# A nanobody against a ferritin-like diiron protein

The target is a ferritin-like diiron domain-containing protein from Gammaproteobacteria.

Target sequence: MNTTFKTLENLLHNAIDIHHRAGLLYRSLATSTTDERCHMLLDEMAGKEDQMATLIKEFAERAQPRILNTYLQYTLEENPEDVIAAAAPEGAVTITEIGELGQKLHSYQIGLMEGALREVASGEACELLQDILQLEKAEGRAFTRRADSVYGM

Starting nanobody, numbered sequentially along its chain: QVQLVESGGGSVQAGGSLRLSCAASGNIFGVFVMGWFRQGPGKEREGVASISRYSGYTYYTDSVKGRFTISQDNAKNTIYLQMNSLKPEDTAMYFCAGSRRLWGDSWTPEDIDYWGRGTQVTVSS

Co-folded model of the target and the binder:
């Protein structure tokens, strides 16, 4: 059975979990690579996942309980563990594979927020989700620009 | 491929305390939620408490709120259930459980991918 988010609070806590899980994946890959460029990129990606998890946590902590209890009826089509397992490289990682991994997991995070937004008609819950979604999109654009300029991607 | 091993069960008088532990091993990175179920004599297995492994968000069934505390030590891949103010109704086999699903608003056997063998808790009046 696919996970269903019944409240905004439920969704936000799970989004935090997914960001932390992605960060752990990047750190695991960083400890197993000897390529300096790959190591640096993975460390940066792990740090950004932790930053995003912290930002979402801050949104959740500042929100009124009424907003957090906003009803959703959003069922995931794909469990995040399946996405992570499919995206994780099995051997020595290249800079290109790391970039593709980052884009896949980031697109999943954006899709999570967009799916939740389709279930919220209007109001403060919608505004909160839109703010988080814009942060997710901005982080993706910043990552792409830095990967191009620093790592020659 | 995930193995869950419980410990800390035993017999105690009503009002007493016990602390259960569950050590997880194997491919545990995909386990998002861990927690406890219990099954009393002639009863169905019921959810007791759960914890979201990465964010630490907790759930408790109503009958144990304020008396039981779930916690985790991710460095040891272990969860704990501190059980205080125990009642005869708490007598059951307690099972550690793990789920690859994200935390939903339920903690039922249908959500569980991995079960421990259980540890017996007996509370005498």

All structures and binding changes here are computational predictions, not observations.

## The CDR3 loop, with position 52 of CDR2

Trial 1. Would the binder swap L102F likely compromise its hold on the target?

Result: Yes, the predicted hold is far weaker. The binder's Leu102 nestles among target residues Thr3, Phe5, Asn14, Ile18 and Pro80. With phenylalanine, no reliable binding arrangement emerges, suggesting that this partly hydrophobic pocket cannot accommodate a larger, rigid ring. The starting nanobody remains the working design.

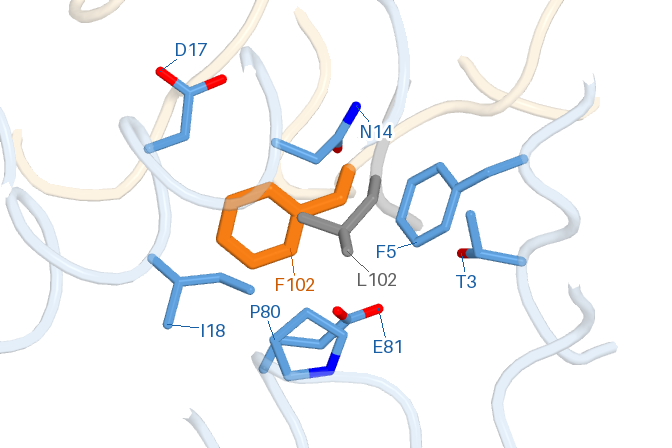
L102F near target Phe5, Ile18 and Pro80, with the old side chain gray, the new one orange and target residues blue. Each close-up shows one of several predicted models, with close polar atoms joined by dashes; a bond that most other predictions lack is treated as absent in the text.

Trial 2. Does the variant with S52L and D105L hold on as well as before?

Result: No, it is predicted to hold on much less well. In the binder, Ser52 only grazes target Asp17, while Asp105 rests against target Lys6. The variant cannot be placed with confidence, and this trial alone cannot show which leucine is responsible.

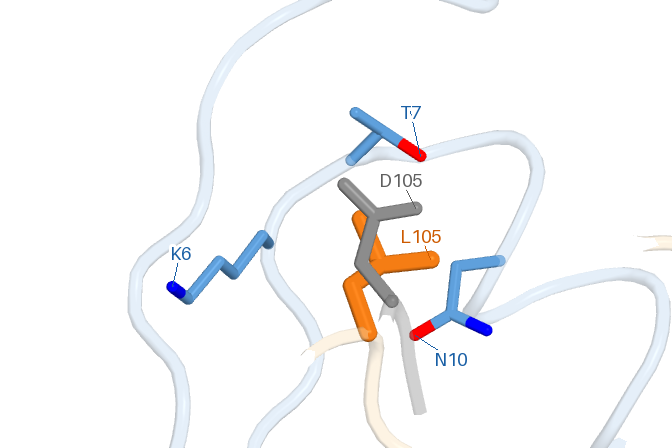
D105L beside target Lys6, Thr7 and Asn10.

Trial 3. Is the variant with D105L alone predicted to bind more strongly?

Result: No, it appears to bind far more weakly, with no dependable modelled position. This swap is therefore enough to cause a large loss. A negative aspartate suits the target's positive Lys6, whereas leucine may leave a greasy side chain in polar surroundings.

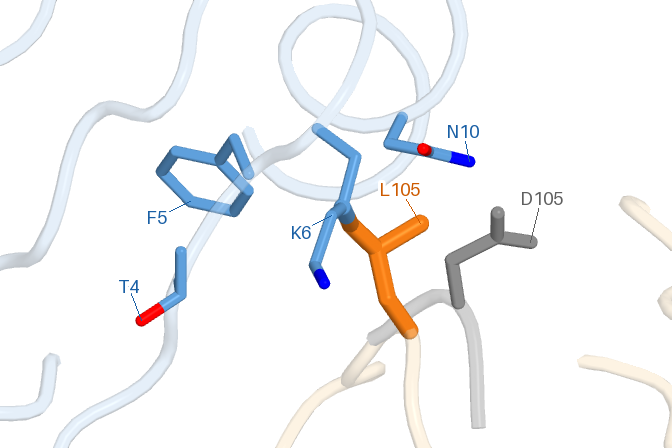
D105L with target Thr4, Phe5, Lys6 and Asn10.

Trial 4. Does R101T reduce the binder's affinity?

Result: Yes, computed affinity falls sharply. The binder's Arg101 lies along target Met1 and hydrogen-bonds to its backbone. Threonine is probably too short to do the same, although the variant's placement is too uncertain to tell.

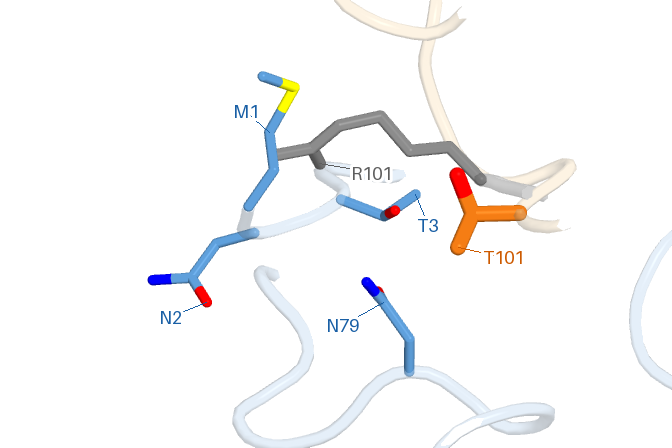
R101T near target Met1, Asn2, Thr3 and Asn79.

Trial 5. What happens to binding if W103L and D105L are introduced together?

Result: Predicted binding decreases greatly, and no convincing complex forms. The binder's Trp103 leans on target Asn10, and its backbone hydrogen-bonds to target Asn10 and Asn14. Because D105L is damaging by itself, this says little about the need for tryptophan.

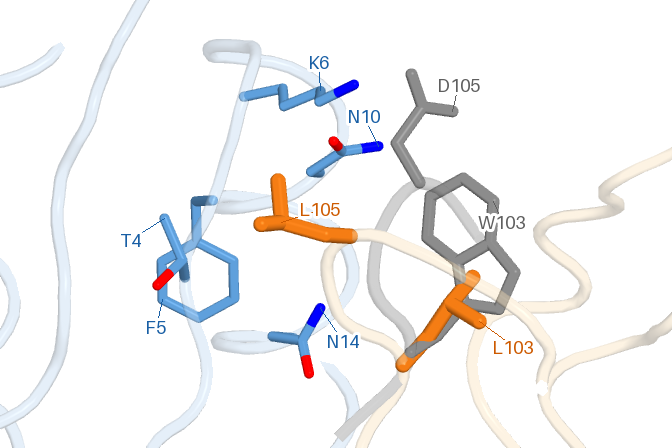
W103L and D105L with target Lys6, Asn10 and Asn14.

## Position 32 of CDR1, with the other loops

Trial 6. Would F32H with Y57F count as an affinity-maturing change?

Result: No, it erodes predicted affinity severely. The binder's Phe32 sits against target Arg21, Pro80 and Glu81, and its Tyr57 against target His13. The variant has no trustworthy placement. A smaller, more polar histidine may cover its patch poorly, but the two swaps are not separated here.

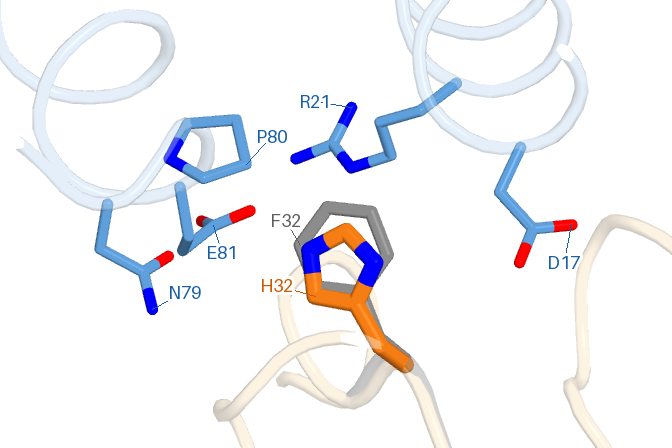
F32H, laid onto the earlier design's pose, near target Arg21, Pro80 and Glu81.

Trial 7. Would F32H with D105L likely compromise the binder's hold?

Result: Yes, the modelled hold weakens greatly, leaving the binder's position unresolved. The pair alters both the ring against target Arg21 and the charge beside target Lys6. D105L could explain the loss alone, so histidine's effect remains unknown. The working design is still the starting one.

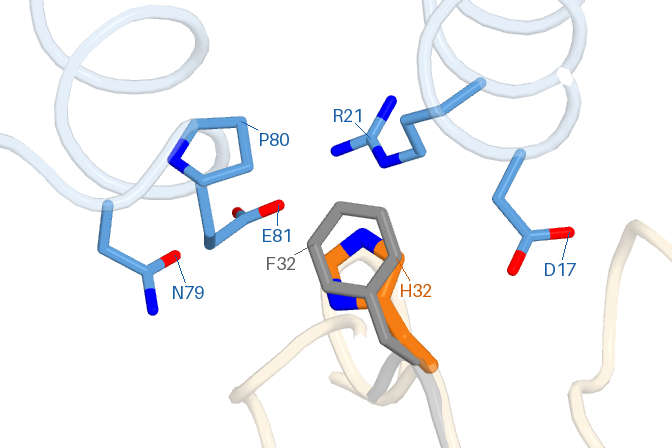
F32H, overlaid on the earlier design's pose, with target Asp17, Arg21, Pro80 and Glu81.

Trial 8. Does the variant with F32Y and R100K hold on as well as before?

Result: Yes, and it is predicted to hold on better. The binder's Tyr32 keeps the ring's contacts with target Arg21, Pro80 and Glu81, reaches target Asp17, and adds a hydrogen bond to Glu81. Binder position 100 stays peripheral: arginine brushes target Asn79 and Glu81, lysine only Glu81. A hydroxyl pairing with a carboxylate is a plausible explanation, though neither swap is tested alone. Both enter the working design.

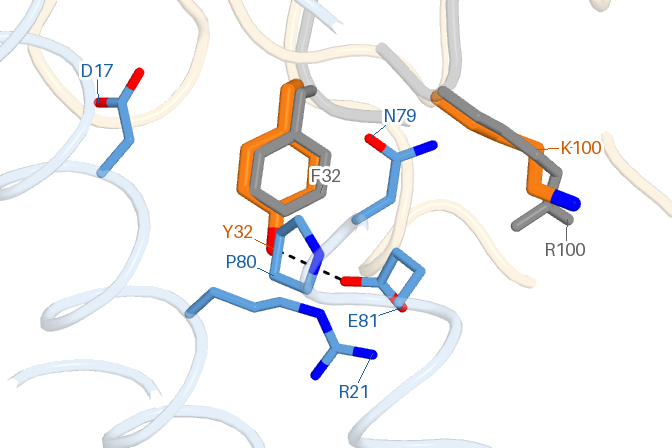
F32Y and R100K with target Asp17, Arg21, Asn79, Pro80 and Glu81.

Trial 9. Is the variant with Y32A and Y57F predicted to bind more strongly?

Result: No, it appears far weaker and finds no clear modelled fit. Alanine removes the ring against target Arg21 and Pro80, along with the hydroxyl available to target Glu81. Y57F removes only a hydroxyl from the ring beside target His13, making Y32A the likelier cause. Neither swap is kept.

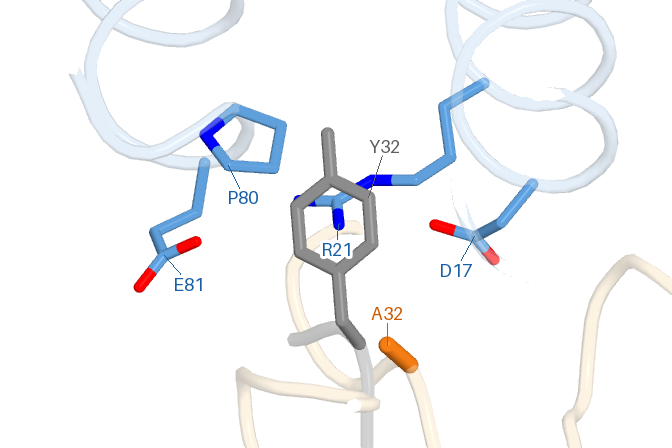
Y32A facing target Asp17, Arg21, Pro80 and Glu81.

## CDR2 along the target helix, and CDR3 beside it

Trial 10. Does Y54H reduce the binder's affinity?

Result: Yes, predicted affinity drops steeply. The binder's Tyr54 spans Asp17, His20, Arg21 and Leu24 on one face of a target helix. The histidine variant cannot be reliably positioned, perhaps because its smaller, more polar ring covers too little of that face.

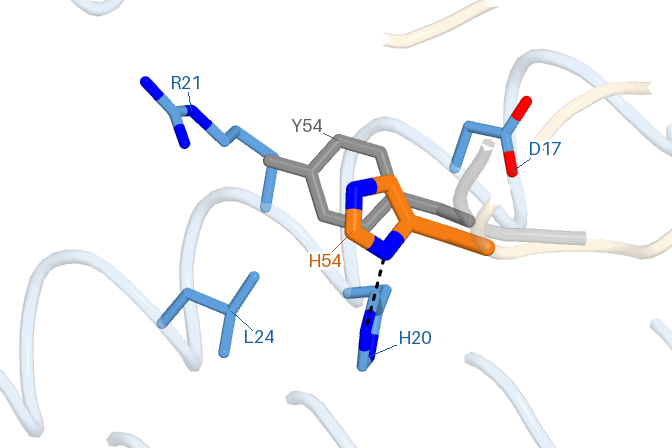
Y54H against target Asp17, His20, Arg21 and Leu24.

Trial 11. What happens to binding if S55L and R101F are introduced?

Result: Computed binding decreases greatly, with no settled arrangement. The binder's Ser55 hydrogen-bonds to target Asp17 through both backbone and side chain, while its Arg101 bonds to the backbone of target Met1. Neither new side chain can hydrogen-bond, so either could contribute. The working design is unchanged.

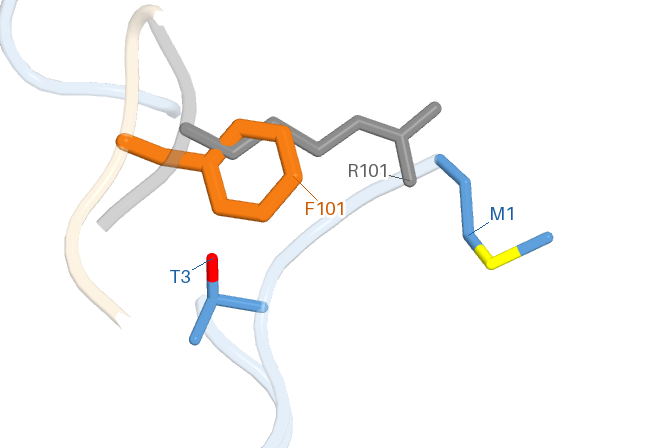
R101F, laid onto the earlier design's pose, beside target Met1 and Thr3.

Trial 12. Would Y57F with K100R count as an affinity-maturing change?

Result: Yes, predicted affinity improves. The binder's Phe57 retains the contact with target His13 and adds target Ile16, a natural partner for a nonpolar ring. The restored Arg100, like lysine, just skims target Glu81, and the backbone of binder Gly104 gains a hydrogen bond to target Asn10.

Both swaps are carried forward, with their separate effects unknown. Since phenylalanine is acceptable here, the losses in trials 6 and 9 more likely stem from position 32.

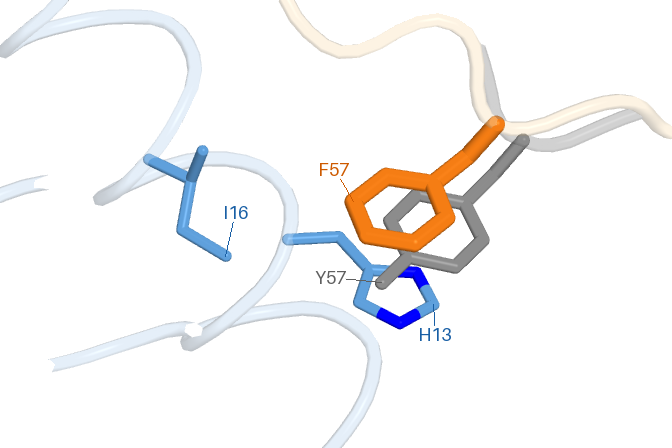
Y57F beside target His13 and Ile16.

Trial 13. Would D105L likely compromise the hold of this working design?

Result: Yes, the predicted hold is again far weaker. The binder's Asp105 now forms a salt bridge with target Lys6 as well as resting against it. Leucine cannot pair with that charge, and the variant yields no credible complex, so aspartate stays.

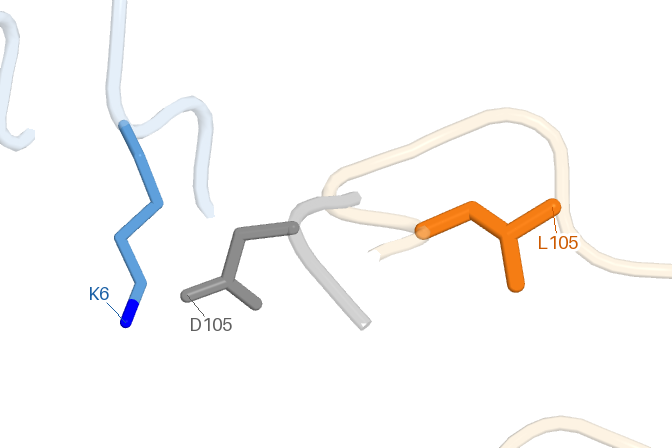
D105L next to target Lys6.

Trial 14. Does the S52L variant hold on as well as before?

Result: Yes, and it is predicted to hold on far better. Where serine hardly reaches target Asp17, the binder's Leu52 presses against both Asp17 and target His13, probably filling spare space. Nearby, binder Tyr54 gains a backbone hydrogen bond to Asp17, binder Ser55 settles against that same residue, and binder Phe57 reaches target Lys57. The swap joins the working design, and trial 2's loss now looks attributable to D105L.

The gain comes even though binder Gly104 loses its bond to target Asn10, and binder Asp105 loses its contact and salt bridge with target Lys6. That bridge is thus dispensable here, so the contacts may not fully explain the harm from D105L.

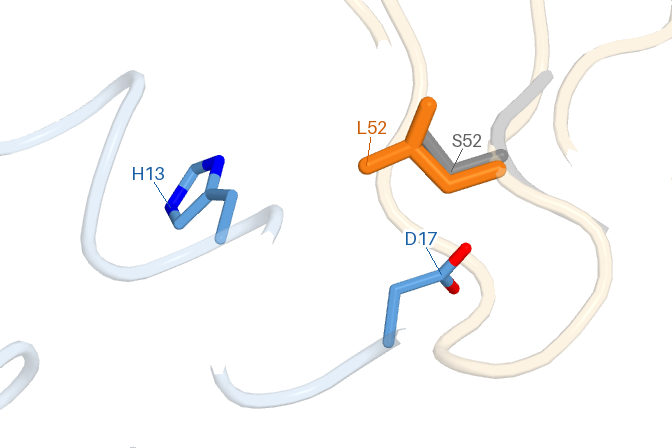
S52L with target His13 and Asp17.

Trial 15. Is the variant with R101L and W103N predicted to bind more strongly?

Result: No, predicted binding is far weaker, with no well-defined placement. By now the binder's Arg101 only brushes target Met1 and Thr3, and its Trp103 bonds to target Asn10 and Asn14 through backbone atoms that asparagine also has. These contacts do not explain the loss, though a change in loop shape might. Neither swap is kept.

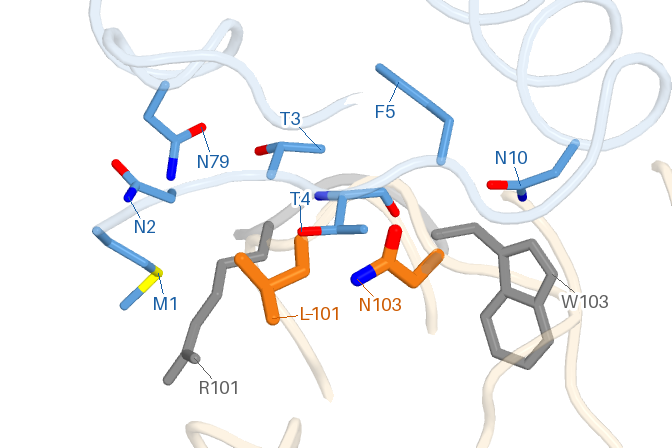
R101L and W103N near target Met1, Thr3, Phe5 and Asn10.

## The whole interface

The best design is that of trial 14. It differs from the start by F32Y, S52L and Y57F, and is predicted to bind far better.

Final sequence: QVQLVESGGGSVQAGGSLRLSCAASGNIFGVYVMGWFRQGPGKEREGVASILRYSGFTYYTDSVKGRFTISQDNAKNTIYLQMNSLKPEDTAMYFCAGSRRLWGDSWTPEDIDYWGRGTQVTVSS

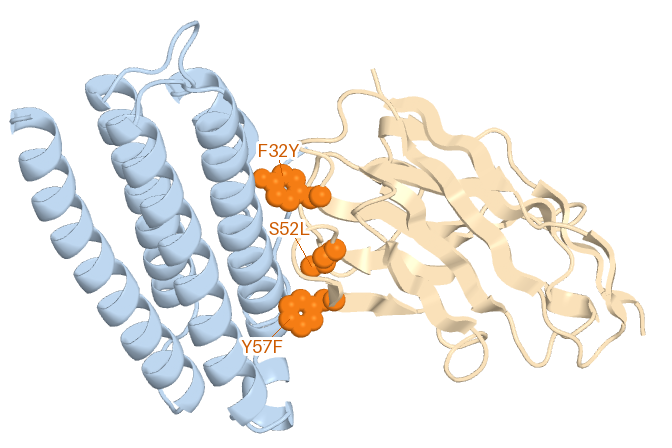
The final complex, with the target pale blue, the binder pale orange and side chains that differ from the start as orange spheres.

The predictions favor a binder whose CDR2 closely covers the target helix from His13 to Leu24. That means leucine at 52, tyrosine at 54 and phenylalanine at 57, with serine at 55 hydrogen-bonding to target Asp17. At binder position 32, they favor a tyrosine that lies against target Arg21 and Pro80 and bonds to target Glu81, although the evidence for positions 32, 55 and 57 comes only from paired swaps.

In CDR3, they favor keeping Leu102 among target Thr3, Phe5, Ile18, Leu76 and Pro80, and preserving the backbone bonds from binder Trp103 to target Asn10 and Asn14. The binder's Arg101 and Asp105 also appear worth keeping, despite little direct contact in the final complex. The single swaps the predictions warn against are a smaller polar ring at 54, threonine at 101, a bulky ring at 102 and hydrophobic leucine at 105.